# Mutating a minibinder against a Spirosoma DUF4468 protein

The target was a DUF4468 domain-containing protein from Spirosoma, possibly one domain of it.

Target sequence: MRYYLTGLLLFLGLLPTGGHAQPIEPSRGDKVIELTTSLSDTAMFRTIGRILVEEGYTYKADKTGFIFQTAEKPLPESPAFHYSVTIVINQKKIRLTGLLYNTVKFIRRRKPKVDKGIPIDFRTGKNDMRGPAFNQLDELAHSFTTPLITSITAYSRR

Starting binder: SEEFRRKVVDSLEEVEGVEVLSSRIEGENAVSEFLYRGDPVQIRMSIAVPEKDIPAEINHVIELLQ

The two are predicted to dock like this:
Amino acid sequence: MRYYLTGLLLFLGLLPTGGHAQPIEPSRGDKVIELTTSLSDTAMFRTIGRILVEEGYTYKADKTGFIFQTAEKPLPESPAFHYSVTIVINQKKIRLTGLLYNTVKFIRRRKPKVDKGIPIDFRTGKNDMRGPAFNQLDELAHSFTTPLITSITAYSRR
Amino acid sequence: SEEFRRKVVDSLEEVEGVEVLSSRIEGENAVSEFLYRGDPVQIRMSIAVPEKDIPAEINHVIELLQ
Repeated sequence: MRYYLTGLLLFLGLLPTGGHAQPIEPSRGDKVIELTTSLSDTAMFRTIGRILVEEGYTYKADKTGFIFQTAEKPLPESPAFHYSVTIVINQKKIRLTGLLYNTVKFIRRRKPKVDKGIPIDFRTGKNDMRGPAFNQLDELAHSFTTPLITSITAYSRR
Repeated sequence: SEEFRRKVVDSLEEVEGVEVLSSRIEGENAVSEFLYRGDPVQIRMSIAVPEKDIPAEINHVIELLQ
């Protein structure tokens, strides 16, 4: 019994790691989550519209361009921050991006500054809410996945 | 409160290029005035913001200024 467990661990250690597809993971600064689908753009548009409702998003949609723009939603980890998501479907590719907002008001050079949002990207810093916001985008992207039909295929800066 | 105001100032002072000019409580807001790389900026932060989130709020403002 003991020798078989040791031998099994050695055989598992000999498995070729290069023959296994590497997990697709974001890197610092990645802003775009891309999925690829076998569905038509129209079918994927309908599917994403349903999922957005199920996940508690309010949105405007452009059926001609296959674009969703969500309303601001509170960030669960720090609800004083809000985020919005933009989703574009084109030729069986889905691209998610987002903007992060806060409620702090500020004036620069005697003019009120409108918070137009900052791009959400992958961050690991303790005090950078773009990291938690990126995790919300990634969770939403994963809710679009379906085995053999739709998968995440890239994280990118552009 | 005074502790909230102080924490906002402390977070601002940790940022490179920030010189705090004044800080006060006005109603339910902490109001801070500072120079960012020589440019005057005023921020108004609700005291309802959890104190643990003050550094993240400041980081977000600094990103908008860049």

All structures here were predicted, and every outcome was computed from their interfaces rather than measured.

## Arginine 44 to alanine, alanine 56 to histidine, leucine 65 to lysine

Together, these binder mutations were strongly disfavored by the calculation, leaving the starting design as the running best. No reliable pose emerged. Originally, the binder's Arg44 made a backbone hydrogen bond to target Lys105, while its helical Ala56 nestled against target Phe81, Asn127 and Met129. Leu65 lay against target Phe106 and Arg108. Histidine may have crowded a small space, or lysine may have been repelled by Arg108.

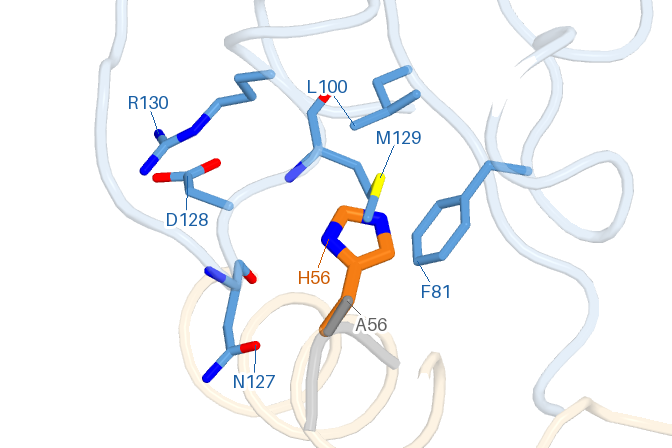
Alanine 56 to histidine, laid onto the earlier pose near target Phe81, Asn127 and Met129, with the old side chain gray, the new one orange and target residues blue. Throughout, dashed lines are the polar contacts of just the one model drawn; the text counts only contacts that most of the models share.

## Aspartate 39 to tyrosine

This mutation alone scored far below the running best, and the binder could not be placed with confidence. Asp39, in the binder's third strand, had formed a salt bridge with target Arg108. Neutral tyrosine cannot replace that charge pair, which probably helped anchor the strand.

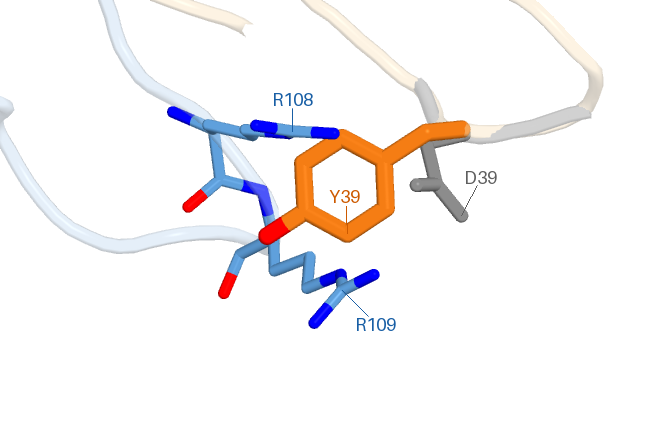
Aspartate 39 to tyrosine, laid onto the earlier pose beside target Arg108 and Arg109.

## Isoleucine 43 to leucine, asparagine 59 to arginine, histidine 60 to asparagine

The modelled interface deteriorated sharply, again without a dependable pose. The binder's Ile43 had contacted target Val104 and Phe106, whereas Asn59 only grazed the target. His60, on the second helix, had met target Phe81, Leu100, Tyr101, Asn102 and Ile118 and hydrogen-bonded to Asp115. Losing that ring was a plausible cause, though untested alone.

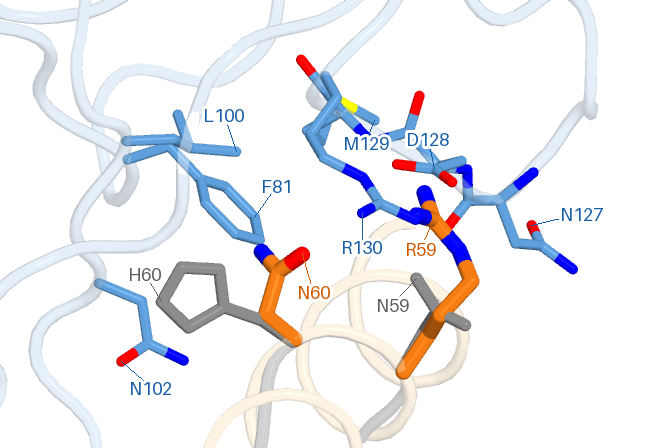
Histidine 60 to asparagine and asparagine 59 to arginine, laid onto the earlier pose near target Phe81, Leu100 and Asn127.

## Lysine 52 to tyrosine, aspartate 53 to glutamine, proline 55 to glutamine

These mutations, early in the binder's second helix, were predicted to destabilize the complex greatly. The contacts did not explain why. Tyr52 remained peripheral, Gln53 kept the hydrogen bond to target Ser78, and Gln55 still touched target Asn127.

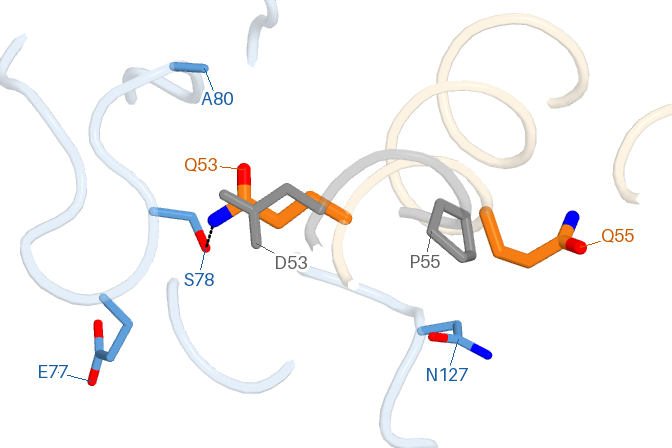
Aspartate 53 and proline 55, each to glutamine, near target Ser78 and Asn127.

## Glutamate 57 to methionine

This design scored above the starting one and became the running best. The binder's Glu57 had rested against target Phe81 and Val104 and hydrogen-bonded to Asn102. Methionine kept those neighbors, added Ala80 and made a hydrogen bond with Asn102 involving the backbone. A flexible, uncharged chain probably suited this largely nonpolar patch better than a carboxylate.

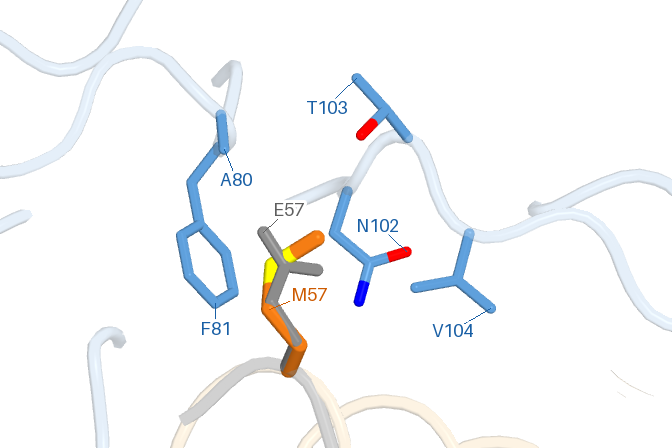
Glutamate 57 to methionine among target Ala80, Phe81, Asn102 and Val104.

## Phenylalanine 4 to leucine, arginine 44 to threonine, methionine 57 to leucine

The calculation heavily disfavored this combination. Binder position 4 stayed off the interface, and Thr44 preserved the backbone bond to target Lys105. Leu57 lost both the contact with target Ala80 and the hydrogen bond to Asn102, suggesting that its branched shape fitted poorly, although the other mutations may have contributed.

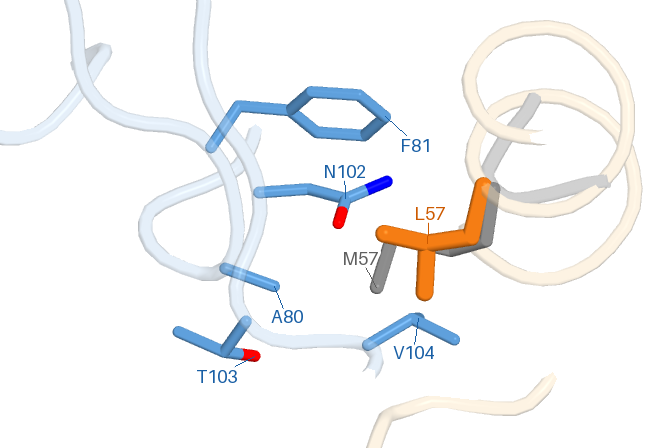
Methionine 57 to leucine near target Ala80, Phe81 and Asn102.

## Arginine 44 to tyrosine

The design scored about level with the running best, so the mutation was not kept. Tyr44 retained the backbone bond to target Lys105 and added packing against Lys105 and Ile107. Apparently the backbone pairing mattered more here than extra side-chain contact.

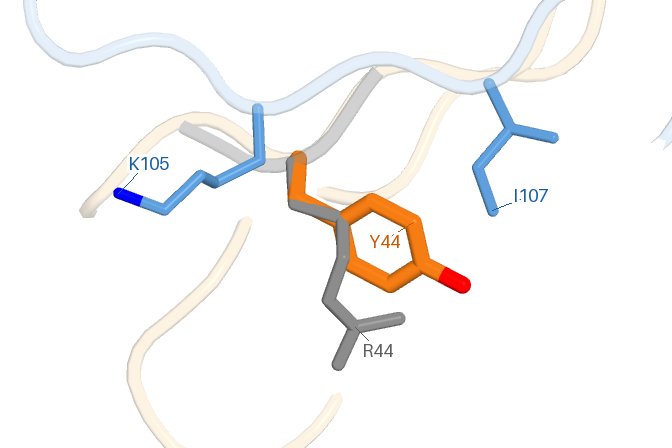
Arginine 44 to tyrosine beside target Lys105 and Ile107.

## Serine 32 to alanine, arginine 44 to threonine, glutamate 63 to methionine

The modelled interface improved, and all three mutations entered the running best. Binder position 32 made no lasting target contact, and Thr44, a good strand former, kept its backbone bond. The helical Met63 gave up glutamate's salt bridge to target Arg130 but still lay against Arg130 and Ile118, whose nonpolar side chain should suit methionine. Elsewhere, binder Pro40 gained contact with target Arg109, and Asn59 hydrogen-bonded to the target backbone at Asn127. No single mutation could be credited.

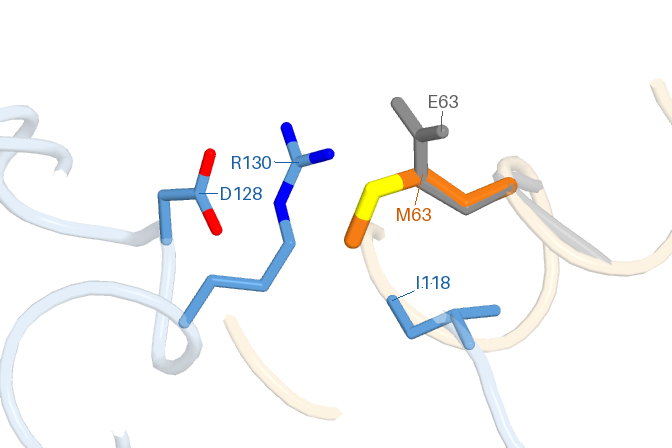
Glutamate 63 to methionine near target Ile118 and Arg130.

## Glutamate 26 to aspartate

This mutation made no appreciable difference to the prediction and was set aside. It preserved the charge at a position in the binder's first strand where neither residue steadily touched the target.

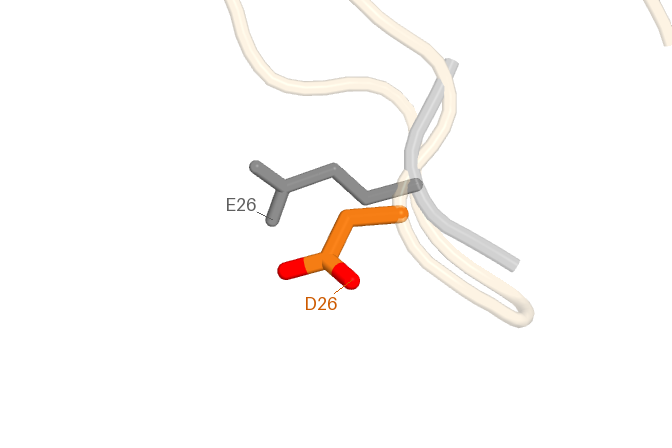
Glutamate 26 to aspartate, with no target residue close enough to draw.

## Lysine 52 to glutamine, histidine 60 to isoleucine, methionine 63 to tyrosine

These mutations were expected to hurt binding and were discarded. Binder Gln52 remained marginal, while Tyr63 traded target Arg130 for Pro119. Ile60 kept much of histidine's packing but lost target Tyr101 and the hydrogen bond to Asp115, and binder Leu64 also lost touch with Asp115. A purely nonpolar residue at 60 may have served this mixed pocket less well.

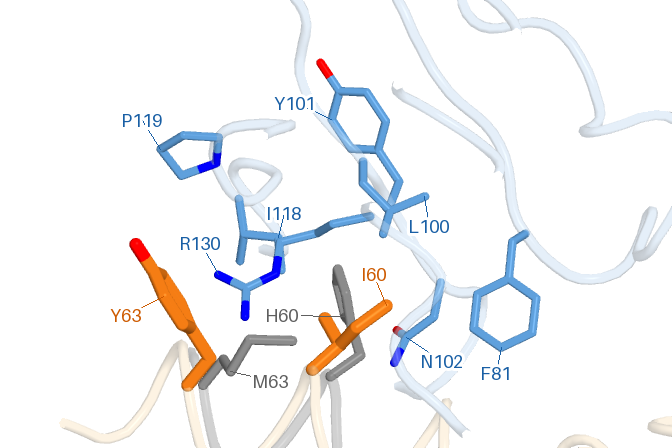
Histidine 60 to isoleucine and methionine 63 to tyrosine near target Phe81, Tyr101, Ile118 and Pro119.

## Aspartate 39 to glutamate, methionine 57 to leucine, methionine 63 to glutamate

This design fell far below the running best in the calculation. Binder Asp39 had by now been pairing with both target Arg108 and Arg109, but the longer glutamate paired only with Arg108. Leu57 kept Ala80 this time, yet again lacked the hydrogen bond to target Asn102. Glu63 restored the salt bridge to target Arg130 without rescuing the design.

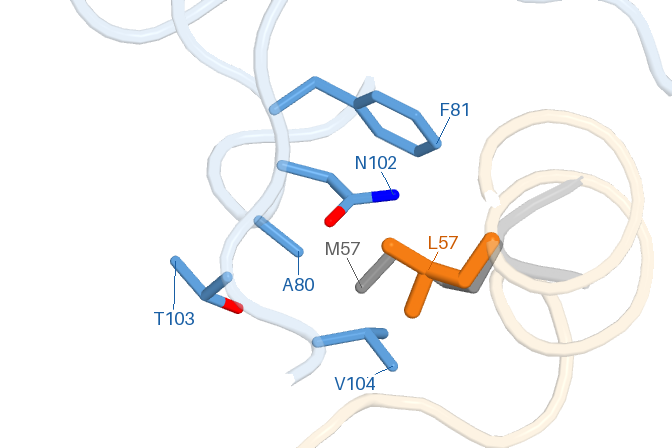
Methionine 57 to leucine among target Ala80, Phe81, Asn102 and Val104.

## Glutamate 3 to proline, methionine 57 to glutamine, methionine 63 to glutamate

The combination was predicted to destabilize the complex. Binder Pro3 lay outside the interface. Gln57 hydrogen-bonded to target Asn102 but lost Ala80, much resembling the original glutamate. Although Glu63 regained its salt bridge, the contacts of binder Pro40 with target Arg109 and of Asn59 with Asn127 disappeared. Together, the two methionines seemed preferable to polar chains of similar length.

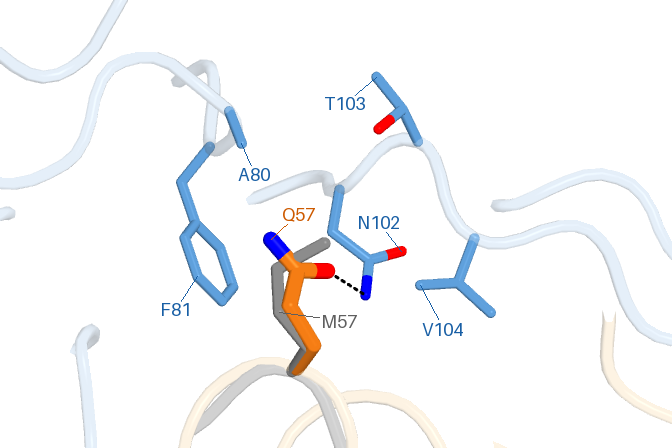
Methionine 57 to glutamine near target Ala80, Phe81 and Asn102.

## Proline 55 to glycine, alanine 56 to valine, histidine 60 to tyrosine

The calculation strongly disfavored this design and found no convincing pose. Glycine removed the binder ring that had touched target Asn127. Valine and tyrosine enlarged two helical residues that both faced target Phe81, so crowding was a possible explanation.

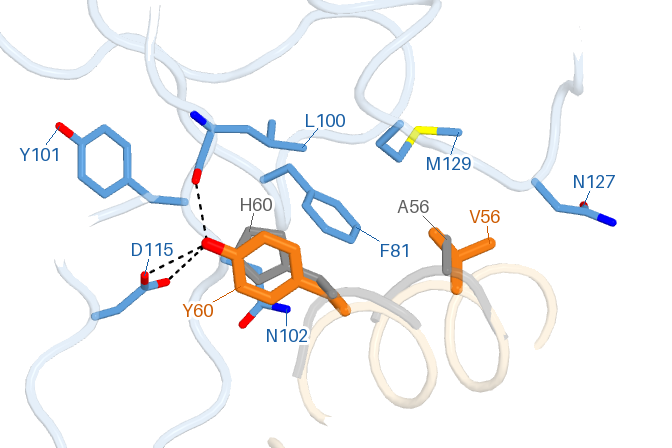
Histidine 60 to tyrosine and alanine 56 to valine near target Phe81, Asp115 and Met129.

## Valine 41 to leucine, leucine 64 to phenylalanine, leucine 65 to glutamine

The modelled interface deteriorated substantially. Binder Leu41, like valine, only brushed the target, and Phe64 kept leucine's partners, target Phe106, Asp115 and Ile118. Gln65 hydrogen-bonded to target Arg108 but no longer packed against it or Phe106. Binder Val61 picked up Phe106, while Pro40 lost Arg109. Removing nonpolar cover at the helix end may have been costly.

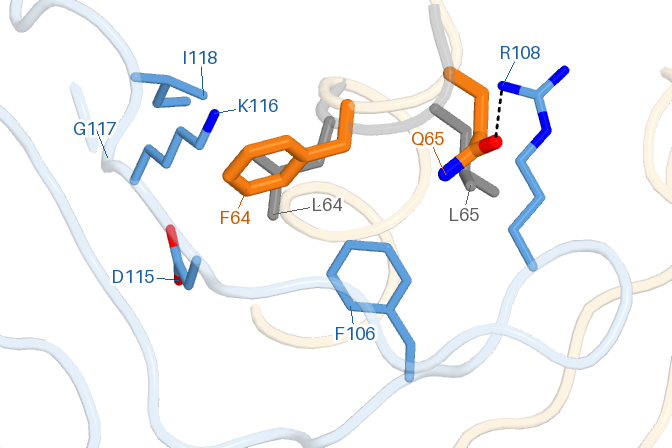
Leucine 64 to phenylalanine and leucine 65 to glutamine around target Phe106, Arg108 and Ile118.

## Glutamate 26 to aspartate, valine 41 to isoleucine, proline 50 to lysine

These mutations were expected to help binding, and the design became the running best. Binder Ile41, slightly larger than valine, turned a glancing contact into packing against target Arg108. In a binder loop, Lys50 reached the target backbone at Glu77 and formed a hydrogen bond where proline had made no steady contact. Since Asp26 alone had been neutral, these two mutations probably supplied the gain, in unknown shares.

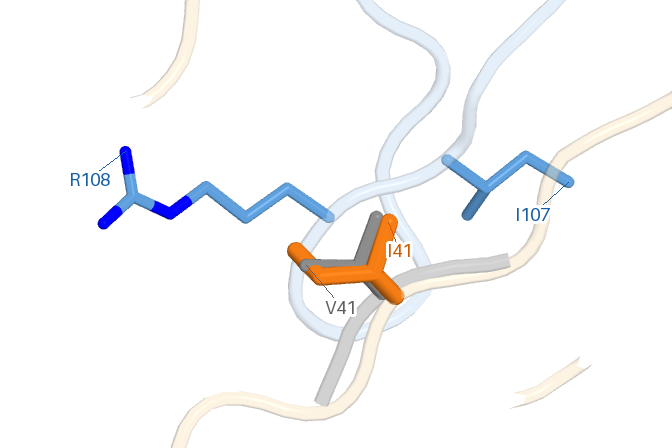
Valine 41 to isoleucine beside target Ile107 and Arg108.

## Lysine 52 to glutamine, methionine 63 to aspartate, leucine 65 to phenylalanine

This design scored below the running best. Binder Gln52 stayed at the margin. Asp63 exchanged packing against target Ile118 for a salt bridge with Arg130, and Phe65 kept target Phe106 and Arg108 as neighbors but lost the backbone hydrogen bond to Arg108. Either loss could have outweighed the new charge pair.

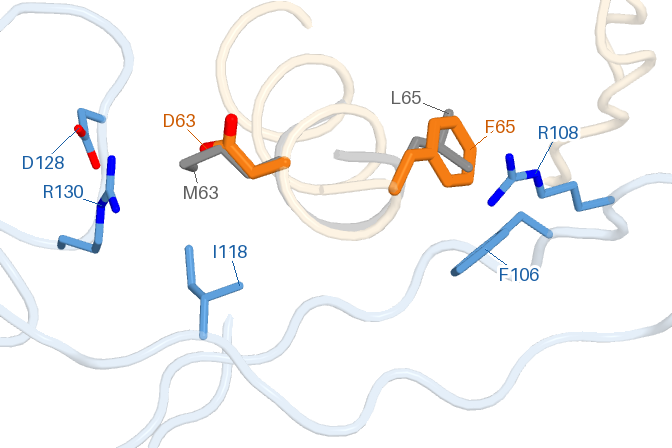
Leucine 65 to phenylalanine and methionine 63 to aspartate near target Phe106, Arg108, Ile118 and Arg130.

## Leucine 64 to serine

The calculation disfavored this mutation. The binder's Leu64 had spanned target Phe106, Asp115 and Ile118, whereas serine reached only Phe106. Binder Ile43 gained contact with Phe106, and Pro40 lost Arg109. The small polar side chain probably left a mostly hydrophobic site underfilled.

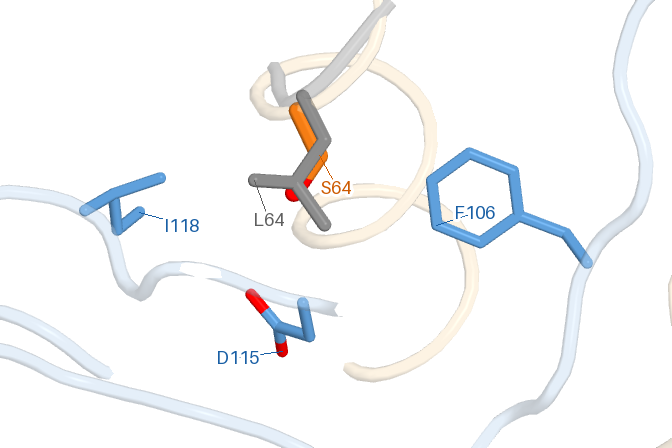
Leucine 64 to serine near target Phe106, Asp115 and Ile118.

## What the predictions favor against this target

The best design overall carried Asp26, Ala32, Ile41, Thr44, Lys50, Met57 and Met63. It scored far above the start, with a confidently predicted interface.

Final binder: SEEFRRKVVDSLEEVEGVEVLSSRIDGENAVAEFLYRGDPIQITMSIAVKEKDIPAMINHVIMLLQ

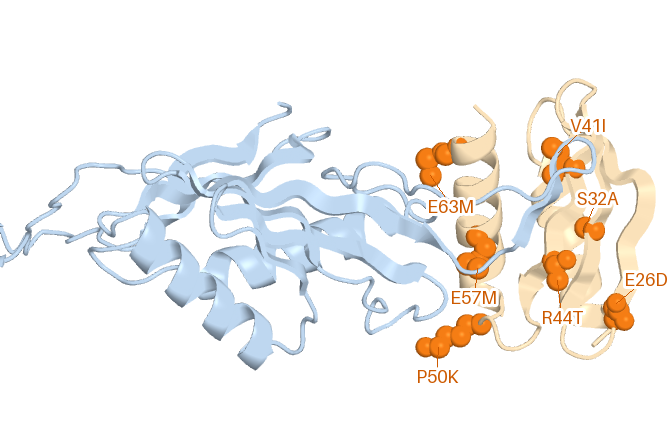
The final complex, with the target pale blue, the binder pale orange and side chains that differ from the start as orange spheres.

The predictions favored a binder strand whose residues 40, 42 and 44 paired through the backbone with target Arg109, Ile107 and Lys105. Position 44 tolerated varied side chains, whereas position 39 did best as aspartate beside the target's two arginines. Ile41 and Lys50 were favored together.

On the binder's helix, the preferred pattern was a small Ala56, a flexible nonpolar Met57 against target Ala80, Phe81 and Val104, and His60 combining packing with a hydrogen bond to target Asp115. Met63, Leu64 and Leu65 covered target Ile118 and Phe106.

The clearest mutations to avoid were tyrosine at 39 and serine at 64, each disfavored alone. Enlarging Ala56, replacing His60 or Leu65, putting leucine at 57 and returning an acid to 63 also fared poorly in the calculation, although only ever in combination with other mutations.